# Antibody Fv variants against a Bradyrhizobium DUF6894 protein

The target is a DUF6894 domain-containing protein from Bradyrhizobium.

Target sequence: MTRYFFQITNGAPHDDDVGEELQDDHAAWVCAKRLARDIEDSLHPNGNWQVEVHDASGPVCVLRIQSKMLR

Starting Fv, numbered sequentially along each chain: VH: QVQLVQSGAEVKKPGSSVKVSCKASGYGSTFFFINWVRQAPGQGLEYLGIILPFFGITNYNEKFKGRVTITADKSTSTAYMELSSLRSEDTAVYYCARRGYIDFDTDEEDWVWGQGTMVTVSS VL: DVVMTQSPLSLPVTLGQPASISCRSSQSLVNSSGHTRLYWFQQRPGQSPRRLIYQASNRASGVPDRFSGSGSGTDFTLKISRVEAEDVGVYYCMQYRFTQMTFGQGTKLEIK

Predicted starting complex, target first:
């Protein structure tokens, strides 16, 4: 179990100072994807945004998303 | 299993404010959204707004923007909805509801509703 | 603004008979990923709403198989194949494609 911290950036950053205890980096990656999907489905962020994950050793993964309505 | 427990019923005078709490239990600091919905006596369901508690990210129904404030306390897994400038038509049961997915690789959504909080606005 | 319209608003049904509830959206509920963001909730007398159907046609865990949802785009149907006494309550459709989440007016199912 390792503690992972999530950061959401869509303009100003939204930091996770509590974190989640997860089994490994793969579990953290899965959690990041789930969080990104939930944010898109519920808040519909405009433009560029991202979810970045780190642990005590540093960065683990990042999801960068750009959406643009063309019609 | 996730449960949402809301604060108790309130009786308020017009012009005052009410703040309802919604405490999530069963999942620790798991990321999820809390929706706020109300139901006036004998009426349907009406959306107020949403929060992602761990980040304080919110969105409000435009009808209530300016009167509703949704906040959260990450350390206690509790979301709050405050409605100001109360009127008699704000008399309703106020619900919190959690939306999430059962797992990342599934489309199965997990919707859980609180027990409701009756708010009565009367002189 | 998305308008959600349910019919009928009152639905008296004989025990063991089927029931059907219609829900219509003023805008398509299919998102850019092809998912239909239409949901059904059941509210039994004196209780909070509970999940029934997600994404138009999928039964939530613990929901009996006599409940089914269908439709796409703007027209949706909830069906109960054989109504039981425990099915009494109000049924709501809800759209979650747009940030301003919207419910139908509700359909009150009663045993006649």
């Amino acid at each position: 179990m390792t503690r992972y911290f999530f950061q959401i950036t869509n303009g100003a950053p939204h930091d996770d100072d509590v974190g989640e205890e997860l089994q490994d980096d793969h579990a953290a990656w899965v959690c990041a994807k789930r969080l990104a999907r939930d944010i898109e489905d519920s808040l519909h962020p405009n433009g560029n945004w991202q979810v970045e994950v780190h642990d005590a050793s540093g960065p683990v993964c990042v999801l960068r998303i750009q959406s643009k309505m063309l019609r | 299993q996730v449960q949402l427990v809301q604060s108790g019923a309130e009786v308020k005078k017009p012009g005052s404010s009410v703040k309802v709490s919604c405490k999530a239990s069963g999942y620790g600091s798991t990321f999820f959204f809390i929706n706020w919905v109300r139901q006036a006596p004998g009426q349907g369901l009406e959306y107020l707004g949403i929060i992602l508690p761990f980040f304080g990210i919110t969105n409000y129904n435009e009808k209530f923007k300016g009167r509703v404030t949704i906040t959260a306390d990450k350390s206690t897994s509790t979301a709050y909805m405050e409605l100001s400038s109360l009127r008699s038509e704000d008399t309703a049961v106020y619900y919190c509801a959690r939306r999430g997915y059962i797992d990342f690789d599934t489309d199965e959504e997990d919707w859980v509703w609180g027990q409701g909080t009756m708010v009565t606005v009367s002189s | 603004d998305v308008v959600m319209t349910q019919s009928p608003l009152s639905l008296p049904v004989t025990l063991g008979q089927p029931a059907s509830i219609s829900c219509r959206s003023s805008q398509s509920l299919v998102n850019s990923s092809g998912h239909t963001r239409l949901y059904w909730f059941q509210q039994r007398p004196g209780q909070s709403p509970r999940r029934l159907i997600y994404q138009a046609s999928n039964r939530a865990s613990g929901v009996p198989d006599r409940f089914s949802g269908s439709g796409s785009g703007t027209d949706f149907t909830l069906k109960i194949s054989r109504v039981e006494a425990e099915d009494v309550g109000v049924y709501y459709c809800m759209q979650y494609r747009f940030t301003q989440m919207t419910f139908g007016q509700g359909t009150k199912l009663e045993i006649k």

All structures and effects on binding described here are computational predictions, not measurements.

## 1. Heavy-chain Ser29Ile

Ser29Ile, in CDR-H1, is predicted to be harmful relative to the starting design, which remains the baseline. The serine makes only marginal contact with target Glu20. A branched, nonpolar side chain may be a poor neighbor for that carboxylate, but the mutant cannot be placed reliably on the target, so the cause is uncertain.

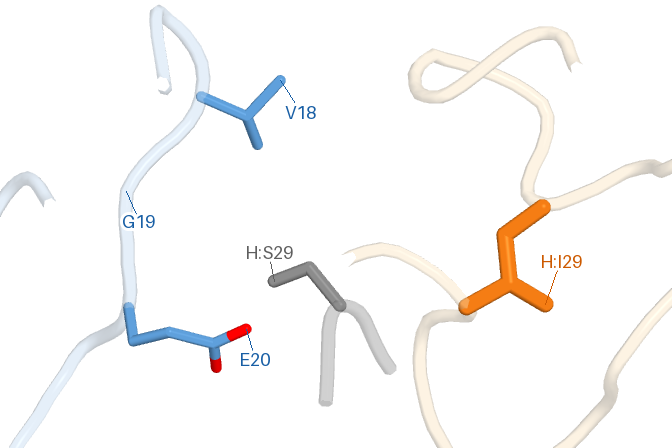
Heavy-chain Ser29Ile, overlaid on the baseline pose, is shown with the old side chain in gray, the new one in orange and target Val18, Gly19 and Glu20 in blue. Here and below, any dashes link polar atoms that lie close in one sampled model; the description keeps to bonds found in a majority of the models.

## 2. Heavy-chain Phe55Lys + Asp107Trp

Together, Phe55Lys in CDR-H2 and Asp107Trp in CDR-H3 are predicted to destabilize the complex, and neither is kept. In the baseline, the phenylalanine lies against target Phe6, Ile8, His14, Asp15, Asp16 and Leu35, while the aspartate forms a salt bridge with target Arg37. The mutant has no dependable modelled orientation. Placing a charge in a partly hydrophobic patch and removing an ion pair could each contribute.

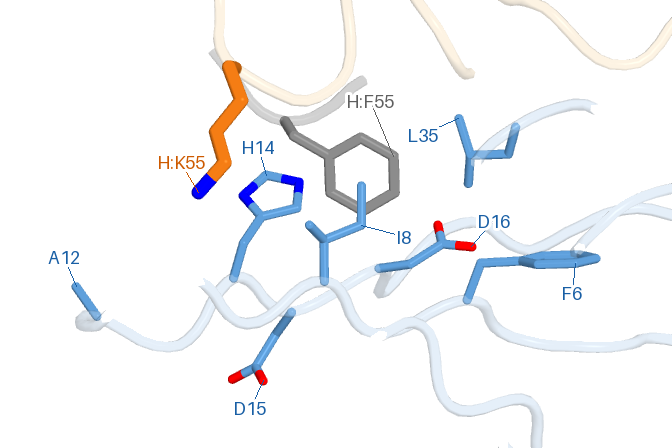
Heavy-chain Phe55Lys is shown with target Phe6, Ile8, His14, Asp15, Asp16 and Leu35.

## 3. Heavy-chain Thr30Tyr

The CDR-H1 change Thr30Tyr is predicted to be harmless, but brings no gain and is not adopted. The threonine backbone hydrogen-bonds to target Glu20, whereas the tyrosine finds no consistent partner. Heavy-chain Phe54 also loses contact with target Val18, so these interactions appear dispensable here.

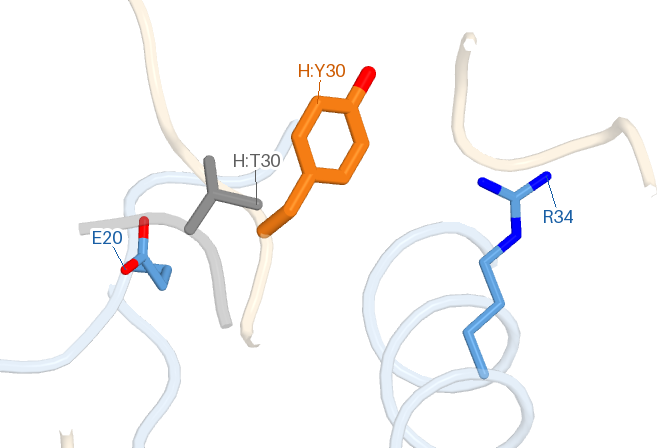
Heavy-chain Thr30Tyr is shown with target Glu20 and Arg34.

## 4. Light-chain Tyr96Gln + Arg97Gly

Tyr96Gln + Arg97Gly, in CDR-L3, is predicted to stabilize the complex and becomes the baseline. The tyrosine contacts and hydrogen-bonds to target Ser42, and the arginine backbone bonds to target His44. Both replacements merely graze target Asp41, with the glutamine also brushing Ser42.

Elsewhere, heavy-chain Asn59 gains packing and a hydrogen bond with target Leu43, and heavy-chain Phe104 reaches target Leu22. Heavy-chain Phe55 loses target Asp15 and Leu35, and heavy-chain Arg99 loses its salt bridge to target Asp41. A less bulky loop may let the heavy chain settle more favorably, though neither change can be credited alone.

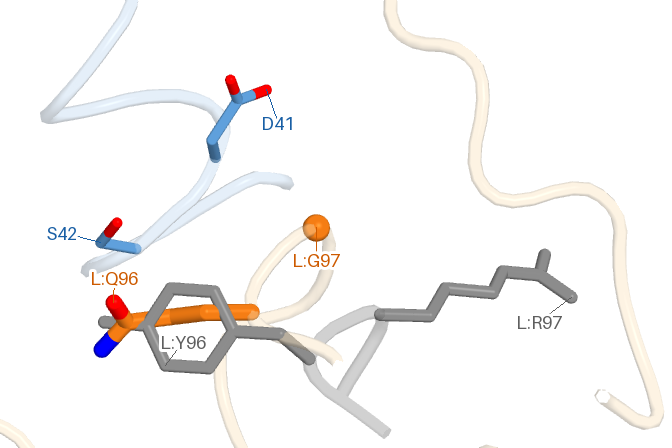
Light-chain Tyr96Gln + Arg97Gly is shown with target Asp41 and Ser42.

## 5. Heavy-chain Phe33Tyr

In CDR-H1, Phe33Tyr is predicted to be harmful, so phenylalanine stays. Its ring rests against target Asp38, Ser42 and Leu43, of which tyrosine retains only Asp38. The binder shifts, separating heavy-chain Phe55 from target His14 and heavy-chain Ile57 from target Leu43, and breaking the hydrogen bond made by heavy-chain Asn59. The site probably has little room for an added hydroxyl.

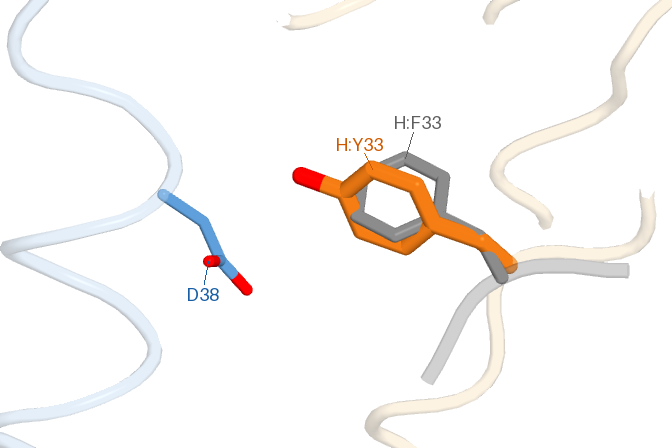
Heavy-chain Phe33Tyr is shown beside target Asp38, with the previous binder overlaid on the new pose.

## 6. Heavy-chain Asn59Tyr

The CDR-H2 mutant Asn59Tyr is predicted to destabilize the complex and is set aside. Asparagine sits against target Leu43 and hydrogen-bonds to its backbone, while tyrosine scarcely contacts it. Other polar links disappear, including one from heavy-chain Ser29 to target Glu20. The compact amide seems to reach the target main chain in a way the long phenol cannot.

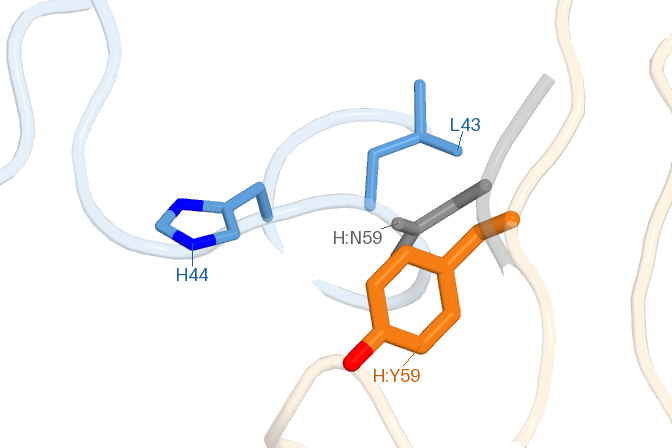
Heavy-chain Asn59Tyr is shown with target Leu43 and His44.

## 7. Light-chain Thr99Gly

Thr99Gly, in CDR-L3, is predicted to be helpful and is carried forward. Threonine leans on the target loop at Leu43, His44 and Pro45. Glycine instead forms a main-chain hydrogen bond with the backbone of target Asp41. Heavy-chain Asn59 switches its hydrogen bond from the backbone of target Leu43 to that of Ser42, and heavy-chain Phe55 regains target Asp15. Lacking a side chain, glycine plausibly lets the two backbones approach more closely.

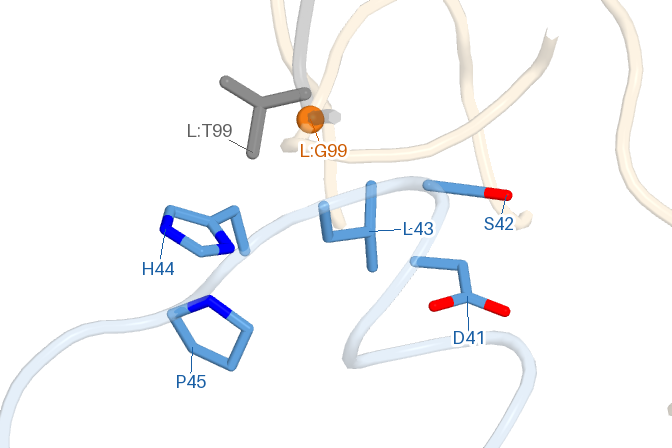
Light-chain Thr99Gly is shown with the target segment from Asp41 to Pro45.

## 8. Heavy-chain Phe55Leu + light-chain Gly99Thr

Combining Phe55Leu in CDR-H2 with the CDR-L3 reversion Gly99Thr is predicted to destabilize the complex severely, and the baseline stands. Phenylalanine covers target Phe6, Ile8, His14, Asp15 and Asp16, but leucine reaches only Ile8 and His14, which heavy-chain Ile57 no longer contacts. Threonine forfeits the backbone bond to target Asp41 and only skims Ser42. The reversion likely explains part of the loss, and removing the broad aromatic face may add to it.

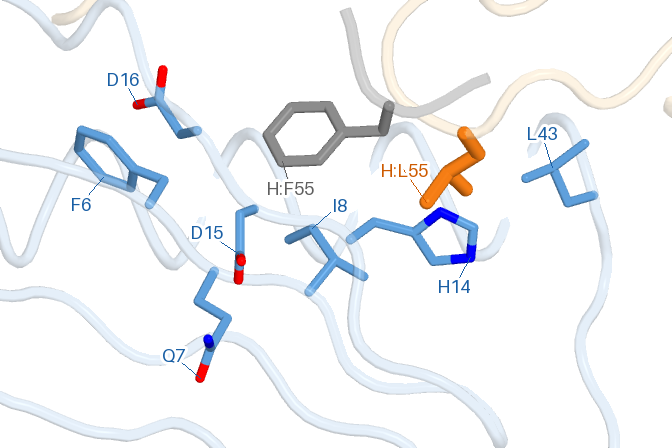
Heavy-chain Phe55Leu is shown with target Phe6, Ile8, His14, Asp15 and Asp16.

## 9. Light-chain His35Tyr

His35Tyr, in CDR-L1, is predicted to be neutral, and histidine is retained. Either ring lies against target Arg37, suggesting that a flat surface matters more here than the ring's particular polar groups.

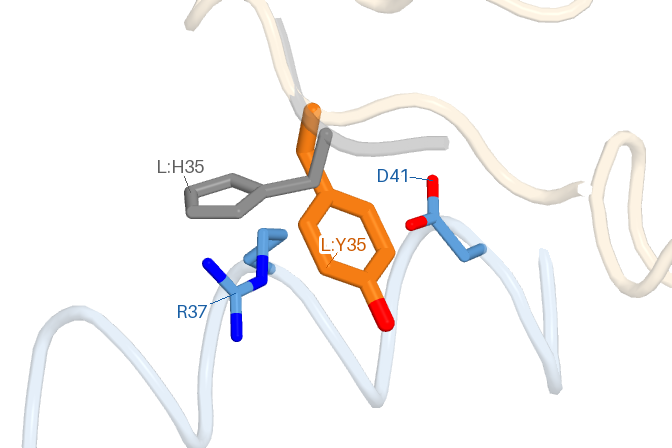
Light-chain His35Tyr is shown with target Arg37 and Asp41.

## 10. Light-chain Gln96Leu

The CDR-L3 change Gln96Leu is predicted to be harmless, leaving the baseline as it is. Both side chains make only glancing contact with target Asp41 and Ser42, which may explain why polarity matters little. Other contacts are traded: heavy-chain Arg99, for example, exchanges a hydrogen bond to target Ser42 for a salt bridge to Asp41.

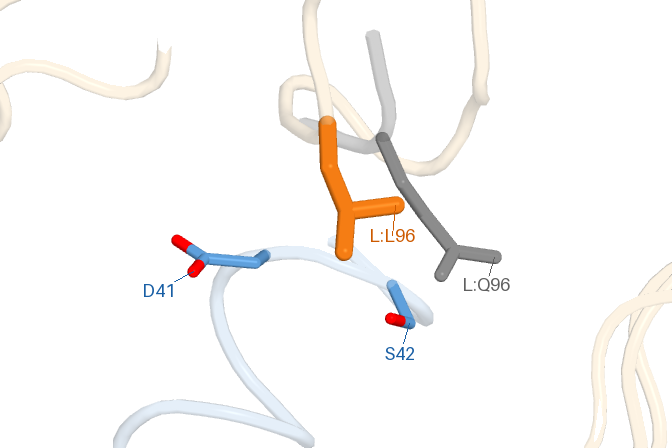
Light-chain Gln96Leu is shown with target Asp41 and Ser42.

## 11. Heavy-chain Phe31Tyr + Tyr101Thr

Phe31Tyr in CDR-H1 and Tyr101Thr in CDR-H3 are jointly predicted to leave stability about the same, and are not kept. At position 31, tyrosine preserves the packing against target Phe6, Glu20 and Leu35 and adds a hydrogen bond to Asp16. At position 101, threonine still touches target Arg34 but gives up the packing against Asp38 and the hydrogen bonds to target Arg37 and Asp38. A gain may offset a loss, or both effects may be small.

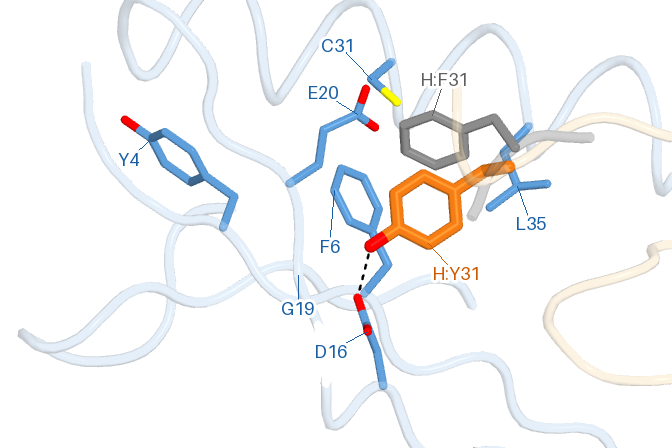
Heavy-chain Phe31Tyr is shown with target Phe6, Asp16, Glu20 and Leu35.

## 12. Heavy-chain Phe54Arg

In CDR-H2, Phe54Arg is predicted to stabilize the complex and joins the baseline. Phenylalanine contacts only target Val18. Arginine keeps that contact and adds salt bridges to target Asp16 and Glu20, although heavy-chain Thr30 loses its hydrogen bond to the latter. Arginine appears well suited to this acidic stretch, since its aliphatic stem can pack while its charged tip pairs with the carboxylates.

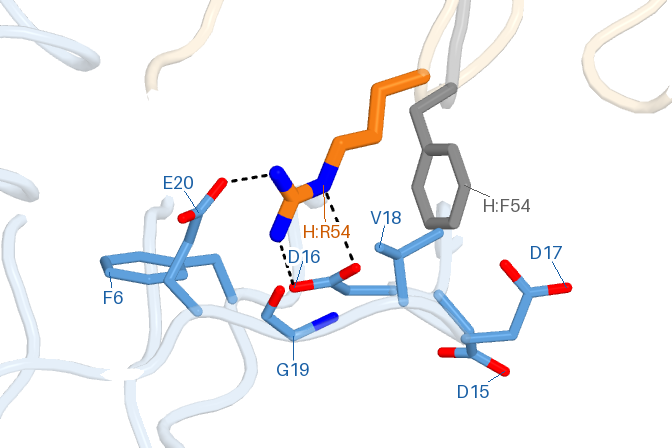
Heavy-chain Phe54Arg is shown with target Phe6 and the target segment from Asp15 to Glu20.

## 13. Heavy-chain Phe31Leu + Phe104Tyr

The mutant carrying Phe31Leu in CDR-H1 and Phe104Tyr in CDR-H3 is predicted to be helpful and becomes the baseline. Leucine keeps target Phe6 and Leu35 while exchanging Cys31 for Glu20. At position 104, phenylalanine touches target Leu22 and bonds through its backbone to Arg34. Tyrosine lacks that bond but spreads across target Leu22, Ala27 and Val30.

Heavy-chain Ser29 and Leu52 gain contacts with target Glu20 and Leu35, respectively, while heavy-chain Phe55 leaves target Phe6. Broader coverage of the target helix may underlie the benefit, but the two changes are not tested separately.

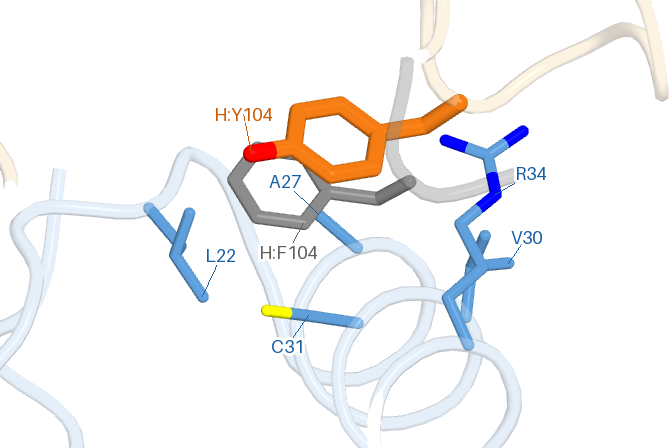
Heavy-chain Phe104Tyr is shown with target Leu22, Ala27, Val30, Cys31 and Arg34, with the previous binder overlaid on the new pose.

## 14. Light-chain Gln55Glu

Gln55Glu, in CDR-L2, is predicted to be harmless but no better, and is not adopted. A marginal contact with target Arg37 becomes a salt bridge. That arginine already pairs with heavy-chain Glu109 in the baseline, so another carboxylate may add little.

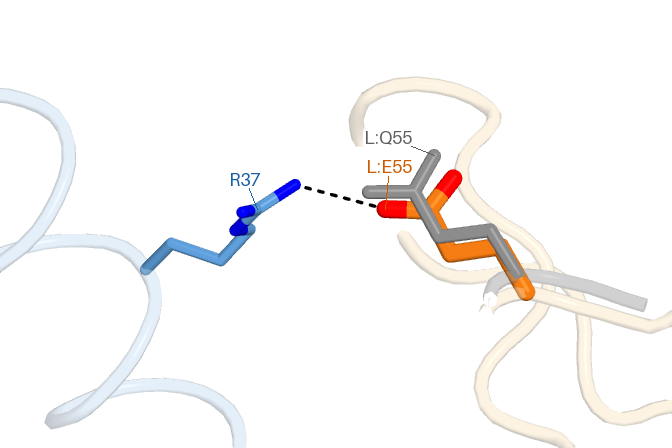
Light-chain Gln55Glu is shown with target Arg37.

## 15. Heavy-chain Arg99Trp

The CDR-H3 change Arg99Trp is predicted to be harmful, and arginine stays. Despite lying near the like charge of target Arg37, it forms salt bridges with target Asp38 and Asp41, whereas tryptophan simply rests against Asp38. Heavy-chain Leu31 also loses target Phe6 and Glu20. New packing by heavy-chain Leu52 against target Ile39 and Leu43 apparently cannot make up for these losses.

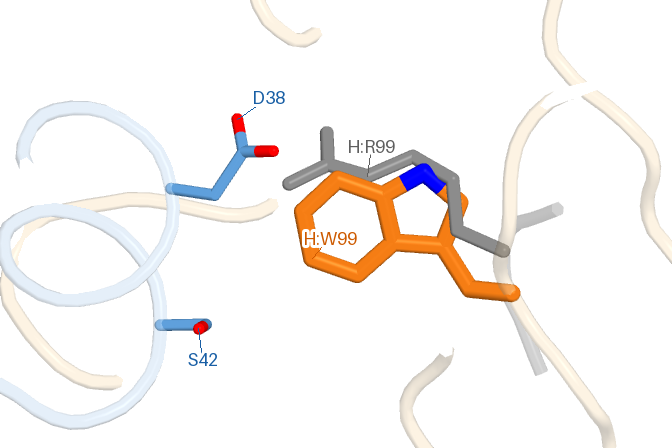
Heavy-chain Arg99Trp is shown with target Asp38 and Ser42, with the previous binder overlaid on the new pose.

## 16. Light-chain His35Phe

His35Phe, in CDR-L1, is predicted neither to stabilize nor to destabilize the complex, so the baseline is unchanged. Phenylalanine lies against target Arg37 as histidine and tyrosine do, again suggesting that different rings serve equally. Heavy-chain Leu52 loses contact with target Leu35 at no evident cost.

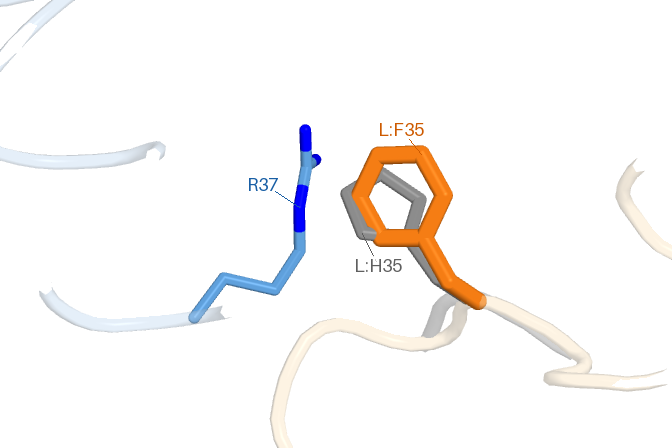
Light-chain His35Phe is shown with target Arg37.

## The final design and what the predictions favor

Mutant 13 is the best design overall, with a confidently modelled interface and far better predicted binding than the start. It carries heavy-chain Phe31Leu + Phe54Arg + Phe104Tyr and light-chain Tyr96Gln + Arg97Gly + Thr99Gly.

Final Fv: VH: QVQLVQSGAEVKKPGSSVKVSCKASGYGSTLFFINWVRQAPGQGLEYLGIILPRFGITNYNEKFKGRVTITADKSTSTAYMELSSLRSEDTAVYYCARRGYIDYDTDEEDWVWGQGTMVTVSS VL: DVVMTQSPLSLPVTLGQPASISCRSSQSLVNSSGHTRLYWFQQRPGQSPRRLIYQASNRASGVPDRFSGSGSGTDFTLKISRVEAEDVGVYYCMQQGFGQMTFGQGTKLEIK

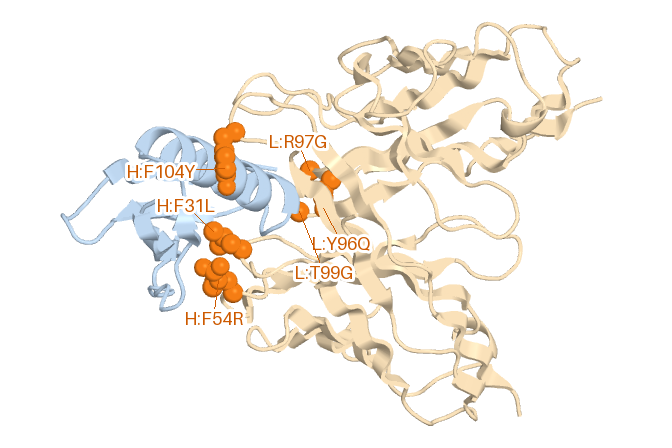
The final complex is shown with the target in pale blue, the binder in pale orange and the side chains that differ from the start as orange spheres.

The predictions favor a largely hydrophobic heavy-chain surface, formed by Leu31, Phe33, Phe55 and Ile57, over target Phe6, Ile8, Leu35, Ile39 and Leu43. Heavy-chain Tyr104 extends the packing to target Leu22, Ala27 and Val30. Around this surface, they favor arginines at heavy-chain 54, facing target Asp16 and Glu20, and at heavy-chain 99, facing target Asp38 and Asp41.

Near target Asp41 to Leu43, the preference is for compact residues that bond to the target backbone, namely heavy-chain Asn59 and light-chain Gly99. Light-chain positions 35, 55 and 96 are more permissive, accepting different rings, glutamine or glutamate, and glutamine or leucine, respectively.

The predictions disfavor isoleucine at heavy-chain 29, tyrosine at heavy-chain 33 or 59, tryptophan at heavy-chain 99 and threonine at light-chain 99. Replacing heavy-chain Phe55 also looks unfavorable, although that evidence comes only from double mutants.